Student: The target is a DinB family protein from Actinomycetes, with this sequence: MSTDLDLAVALLRATPTHENRPEAQLRGWASIALAYGDELAAAPDDEDVRIVERDGGVRDGELLLAEYRRATVTLYRDALARMEKLAARRGWPVTSDGLRKAAVAHELAHHRLDVRELNRRLGHTAARLGPFRLRGHVAGADEIVAHRFAHHRSGLGVSPLRLTAALAEGNR

The starting design is a 77-residue minibinder: MRYKLKINVPYDEEINKIKDKHFKNGLTEELKEKFGLELAEYLRKKGLTNATVYVYIYEEKPSGRWVFASMLEIEIQ

Structure prediction before any mutation:
């Protein structure tokens, strides 16, 4: 059985900019992203958000479960239903309420996540030339943080990283 | 595929040209490095020194939604 670390590494490997990177590098980044997600989940949270539900999450080649805008999280019940069916086909103990909590938390994680702090922890220097130094974003790392945070806050019966991997596997 | 930037310096047409030049065909690590170095050179030439420039890159999805894709932190001496 794959661990969340293994699943996070797989997520990074599937990201186009990382396909040729050494396994050890991806594992180091994934470990840091998971730890940052743990820290965010442990911090007090008194942010109020409005939650609304509607259809329209199944779009042109996209399964949009939720989105955040102006202190409102919109849940897309058609897209959530598809994820519920995927979990049911796998025999995973995913409730409708748990998945909704995970989707809300995932969006809130992106809102709360400090990309500059994440980049600092990851330590990815993209280039250095003369008077210039570039530090770059590690593509996919913020998704790992968001999935880990969502797992903690929702108590979902299966890791969101595992759900995401299953969705990608079914689309191949 | 379309990209837009949020940046902590005044956005002008030259910055937009540099963005379009490098991100015409996607957002690879190599393209981001080339973009970042050219942008840094342009900004330094305009007098920006001893500064850090933060560039947030957003990608337009088929639905028309703009989603955070990447970012660069550029130190200019």
């Amino acid at each position: 059985m794959s661990t969340d670390l293994d699943l996070a590494v797989a997520l990074l490997r599937a990201t186009p900019t990382h396909e040729n990177r050494p396994e050890a590098q991806l594992r180091g980044w994934a470990s840091i992203a998971l730890a940052y997600g743990d820290e965010l989940a442990a911090a007090p949270d008194d942010e109020d958000v409005r939650i609304v539900e509607r259809d329209g999450g199944v779009r042109d080649g996209e399964l949009l479960l939720a989105e955040y805008r102006r202190a409102t999280v919109t849940l897309y019940r058609d897209a959530l239903a598809r994820m519920e069916k995927l979990a049911a086909r796998r025999g995973w103990p995913v409730t409708s309420d748990g998945l909704r909590k995970a989707a809300v938390a995932h969006e809130l994680a992106h809102h709360r996540l400090d990309v500059r702090e994440l980049n600092r922890r990851l330590g990815h220097t993209a280039a250095r030339l003369g008077p210039f130094r570039l530090r770059g974003h590690v593509a996919g790392a913020d998704e790992i943080v968001a999935h880990r945070f969502a797992h903690h806050r929702s108590g979902l019966g299966v890791s969101p990283l595992r759900l995401t991997a299953a969705l990608a596997e079914g689309n191949r | 595929m379309r990209y837009k930037l949020k940046i902590n310096v005044p956005y002008d047409e030259e910055i937009n040209k540099i963005k379009d030049k490098h991100f015409k065909n996607g957002l690879t690590e190599e393209l981001k490095e080339k973009f970042g170095l050219e942008l840094a050179e342009y900004l330094r030439k305009k007098g920006l020194t001893n500064a850090t420039v933060y560039v947030y890159i957003y990608e337009e999805k088929p639905s028309g939604r703009w989603v955070f894709a990447s970012m660069l932190e550029i130190e200019i001496q």

Where do they meet?

Tutor: All structures and binding outcomes here are computational estimates, and none has been measured. The binder's third strand pairs with a target strand, making backbone hydrogen bonds from P131 to H137. The binder's second helix covers the target's hydrophobic L129, F132 and L134, while binder Y54, F68 and M71 lie against a target helix bearing V115 and R116.

Student: What does the first step, M71L, do?

Tutor: It is predicted to strengthen binding. In the binder's third strand, M71 packs on the target's V115 and shares a backbone hydrogen bond with H137. Leucine keeps both, adds packing on R116, and hydrogen-bonds through its backbone to N119. Its branched shape may settle the strand against the target helix. L71 is carried forward.

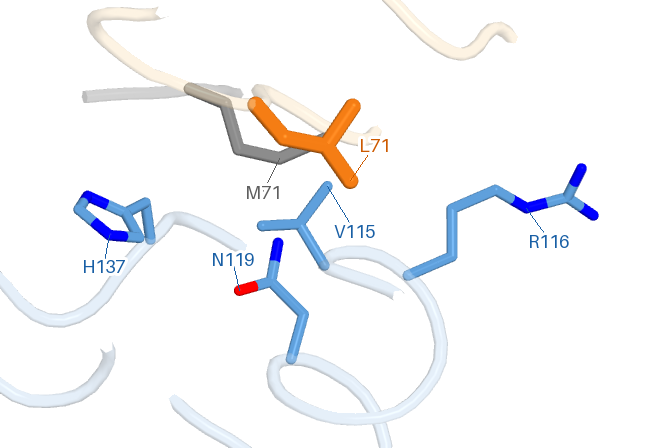
M71L beside the target's V115, R116, N119 and H137, with the old side chain gray, the new one orange and target residues blue. Each close-up shows one of several predicted models, with close polar atoms joined by dashes; some don't hold up in repeat predictions, and the text doesn't count them.

Student: What about F68N/L71Q/L72D/I74E?

Tutor: Predicted binding is much weaker, and no reliable bound arrangement emerges. In the best design so far, F68 and L71 cover the target's V115, while L72 and I74 cover L134. Making all these strand residues polar or charged probably removes hydrophobic packing, though their individual effects cannot be separated.

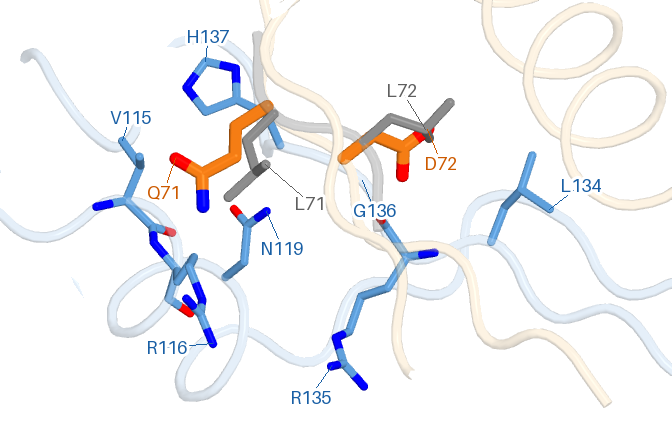
L71Q and L72D, laid onto the earlier design's pose, near the target's V115, R116, L134 and H137.

Student: And N16Q/R44Y?

Tutor: This brings a large predicted gain. Binder position 16, in the first helix, makes no lasting target contact with either side chain. In the second helix, Y44 packs on the target's P131 and F132 as arginine does, while binder L37 loses its contact with F132. An aromatic ring plausibly suits that nonpolar surface better than a charged group, but neither substitution is tested alone. Both are kept.

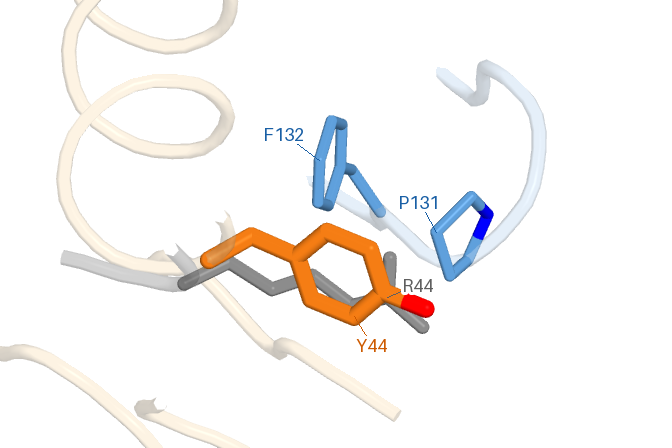
R44Y beside the target's P131 and F132.

Student: How does F68L/Q77D fare?

Tutor: It is predicted to diminish binding sharply, leaving the binder's placement uncertain. Beforehand, F68 packs on the target's V115 and H137, and the terminal Q77 packs on P131 and shares a backbone hydrogen bond with it. Leucine may cover too little, or aspartate's charge may sit poorly against proline.

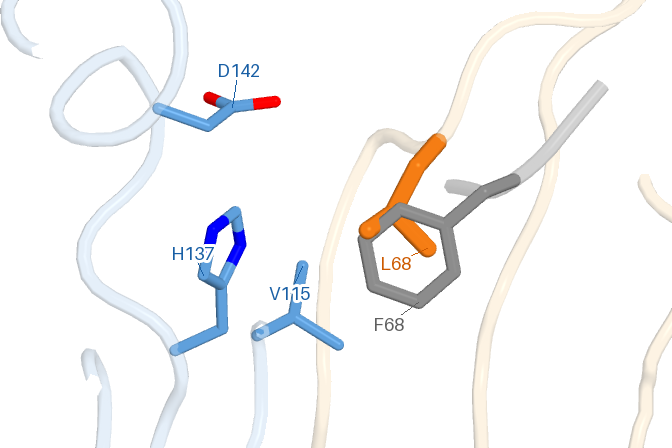
F68L near the target's V115, H137 and D142.

Student: What happens with L71M, now that Q16 and Y44 are present?

Tutor: The predicted loss is large. Methionine packs on the target's V115, R116 and H137 and keeps the backbone bond to H137, but the hydrogen bonds to N119 from binder positions 71 and 73 disappear. That may be the cost in this setting, so L71 stays.

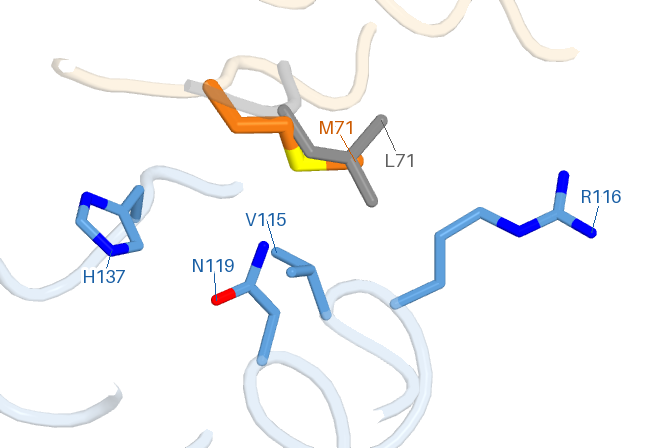
L71M beside the target's V115, R116, N119 and H137.

Student: What does A40Y/Y56H do?

Tutor: It is predicted to be strongly deleterious. Y40 touches the target's F132 as alanine does, but the surrounding packing shifts. Binder L37 leaves L129 and L134 for F132, I74 also picks up F132, and E41 loses it. The bulky ring may be crowding the helix. In the second strand, H56 only grazes the target's R116, where tyrosine packs against it, so either substitution could be responsible.

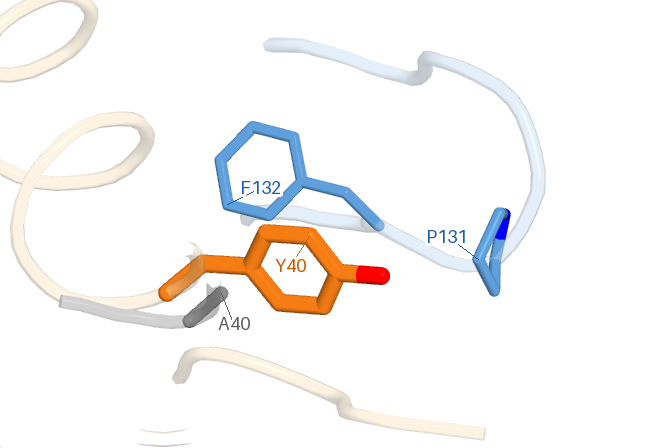
A40Y beside the target's P131 and F132.

Student: Next is E33K/Y54N/Y56N/L71M.

Tutor: Predicted binding is far weaker. On the binder's second helix, K33 keeps the target's A127 but loses A126. Both asparagines hydrogen-bond to the target's R116, yet position 56 stops packing on it, and neither offers a ring to lie along the arginine. Binder S70 gains a hydrogen bond to H137, while M71 lacks leucine's backbone bonds and E73 loses its bond to N119. Since L71M alone is already a large predicted loss, the cost of the others is unclear.

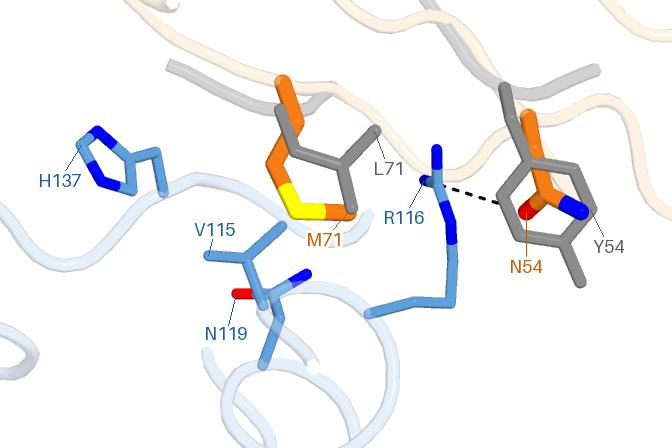
L71M and Y54N near the target's V115, R116, N119 and H137.

Student: And Y44R/L71I?

Tutor: That is predicted to weaken binding greatly. R44 still packs on the target's P131 and F132, and binder L37 regains F132. I71 packs on R116, N119 and H137 but loses V115, and neither it nor E73 hydrogen-bonds to N119. Isoleucine branches closer to the backbone than leucine, which may spoil the fit, though giving up the tyrosine could matter as well.

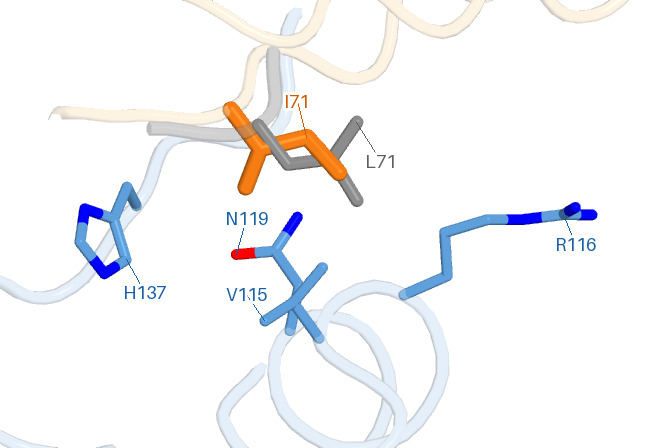
L71I beside the target's V115, R116, N119 and H137.

Student: What about E33D/A69Y/L71N/I76V?

Tutor: Another large predicted loss, with no dependable model of the complex. The substitutions shorten binder side chains resting on the target's A126 and A127 (E33) and F132 (I76), add bulk at A69 near H137, and put a polar amide at position 71, by V115. Any of these could disturb the packing.

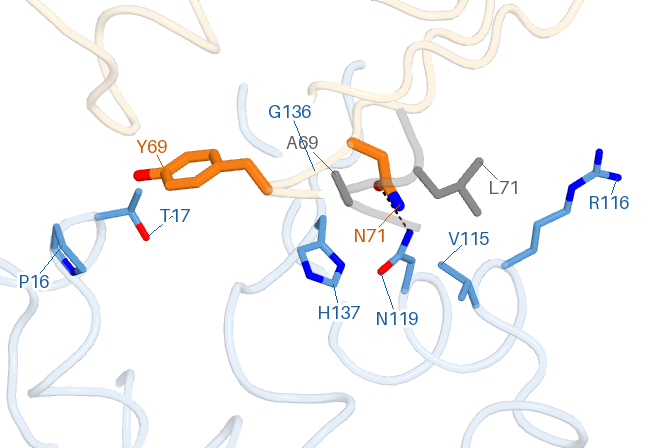
L71N and A69Y near the target's T17, V115, R116 and H137.

Student: How does E41R/E75G compare?

Tutor: It is predicted to diminish binding. R41 packs on the target's F132 as glutamate does. G75 retains the backbone bond to R133, but loses glutamate's packing there and its salt bridges to R133 and R135. Hydrogen bonds to the target's N119 from L71 and E73 also go. Removing an acid beside these arginines is a likely cost, and glycine may loosen the strand, though R41 could contribute too.

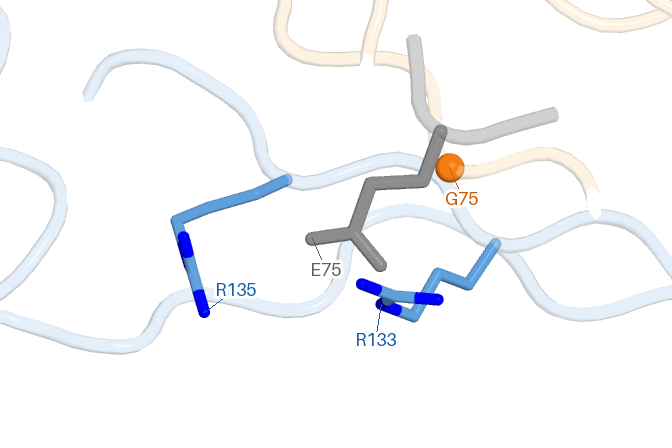
E75G beside the target's R133 and R135.

Student: And E41I/I74W?

Tutor: Predicted binding drops steeply, and the binder has no trustworthy position on the target. Before the change, E41 rests on the target's F132 and I74 on L134. Both replacements are hydrophobic, so that property alone seems insufficient. Tryptophan may be too large, or branched isoleucine may fit poorly in the helix.

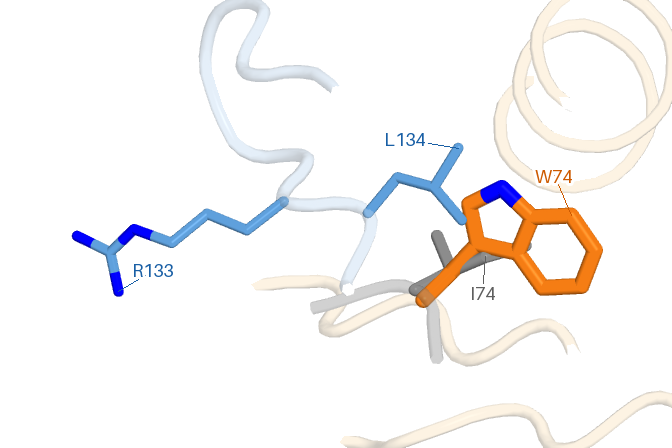
I74W near the target's R133 and L134.

Student: What does L37F do alone?

Tutor: It is predicted to be deleterious. From the binder's second helix, leucine packs on the target's L129 and L134, and phenylalanine extends this to A127, R128 and F132. However, binder E33 shifts from A126 to L134, and L71 loses its backbone bond to N119. The ring may nudge the binder, so broader contact need not mean stronger predicted binding.

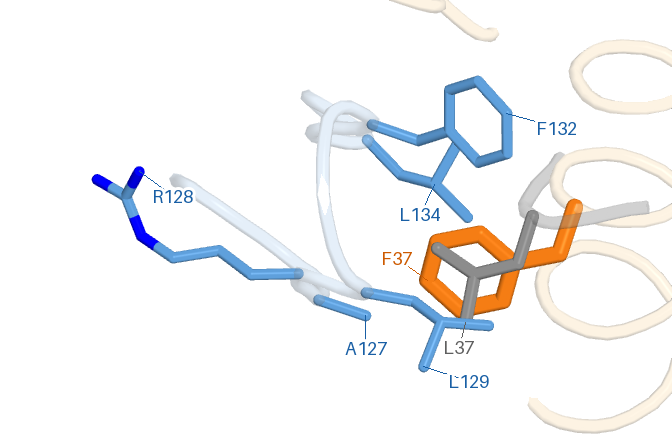
L37F among the target's A127, R128, L129, F132 and L134.

Student: What about L37F/K61L/S70N/L71M?

Tutor: Together they are predicted to boost binding. F37 makes the same broad contact, and M71 packs on the target's V115, R116 and H137 without leucine's bond to N119. L61 just brushes the target's E62, and N70 lightly touches T17, H137 and A139. Binder E29 gains a salt bridge to R21, P62 packs on D60, and E33 again moves from A126 to L134. Meanwhile, Y44 leaves P131 and Y56 stops packing on R116.

L37F and L71M are each predicted losses alone, so their effects evidently depend on their surroundings, and the contacts do not single out a cause. The whole set is carried forward.

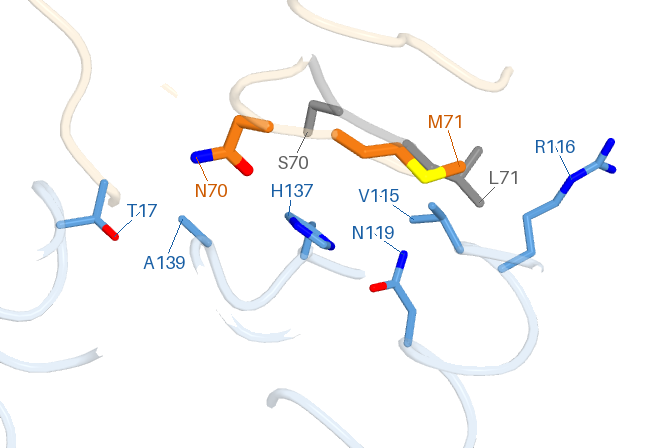
L71M and S70N near the target's T17, V115, R116, H137 and A139.

Student: How does A40V/Y44A/S63K/N70H do?

Tutor: It is predicted to weaken binding severely, and no convincing complex forms in the model. Binder A40 and Y44 both rest on the target's F132, so valine may crowd it while alanine uncovers it. Loop residue S63 packs on the target's R59 and hydrogen-bonds to E62, and a lysine there could be repelled by R59. N70 makes only light contacts, leaving histidine's role unclear.

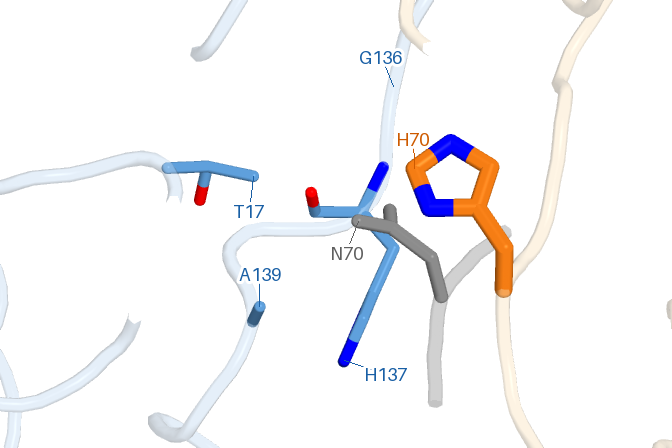
N70H near the target's T17, G136, H137 and A139.

Student: And E29I/K32R?

Tutor: Predicted binding is weaker. In the binder's second helix, E29 packs on the target's T17, forms a salt bridge with R21 and hydrogen-bonds to H124. Isoleucine merely skims T17 and R21. R32 gains a hydrogen bond to the backbone of H137, which lysine scarcely reaches, but binder E75 loses its salt bridge to R135. The lost polar pairings probably outweigh the new one.

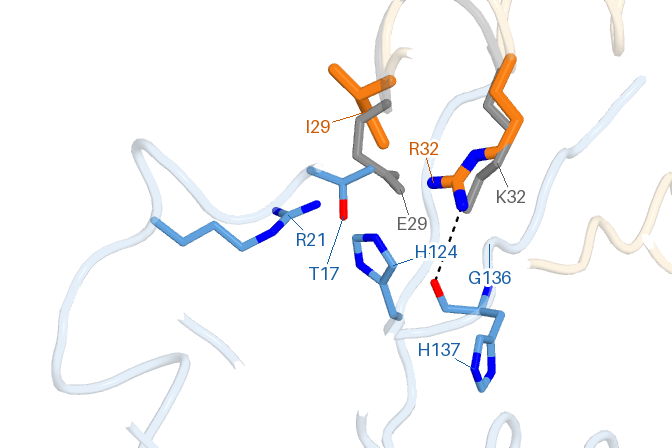
E29I and K32R near the target's T17, R21, H124, G136 and H137.

Student: Which design comes out best overall?

Tutor: The one from the L37F/K61L/S70N/L71M step. It differs from the start by N16Q/L37F/R44Y/K61L/S70N, with methionine back at position 71. Its interface is modelled with confidence, and its predicted binding is much stronger than the start's. Its sequence is: MRYKLKINVPYDEEIQKIKDKHFKNGLTEELKEKFGFELAEYLYKKGLTNATVYVYIYEELPSGRWVFANMLEIEIQ

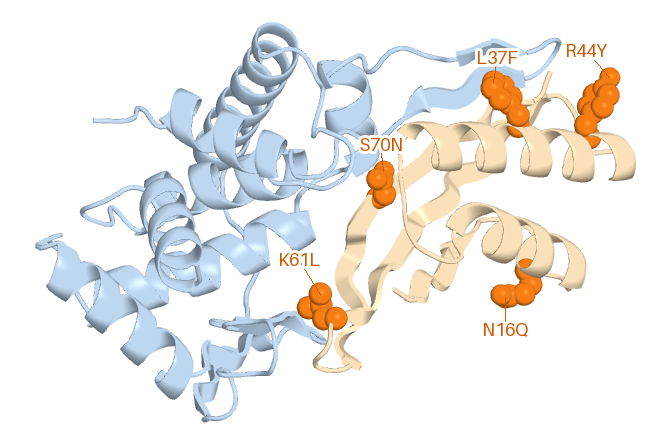
The whole final complex, with the target pale blue, the binder pale orange and side chains that differ from the start as orange spheres.

Student: So what does this target want from a binder?

Tutor: The predictions favor a strand that pairs with the target's backbone from P131 to H137 through binder positions 71, 73, 75 and 77. They favor hydrophobic cover for the target's V115 from F68 and position 71, and for L129, F132 and L134 from position 37, I74 and I76, with a small A40 and an aromatic Y44 against F132. Leucine at both 37 and 71 works in one setting, while F37 and M71 are favored only together and alongside L61 and N70.

Around that core, the predictions favor acids at binder positions 29 and 75, facing the target's R21 and R135, and tyrosines at 54 and 56 beside R116. They disfavor polar replacements in the strand's hydrophobic positions, bulky rings at 40 or 74, and removal of those acids. Most of these preferences come from combined substitutions, so they are less certain for any single position.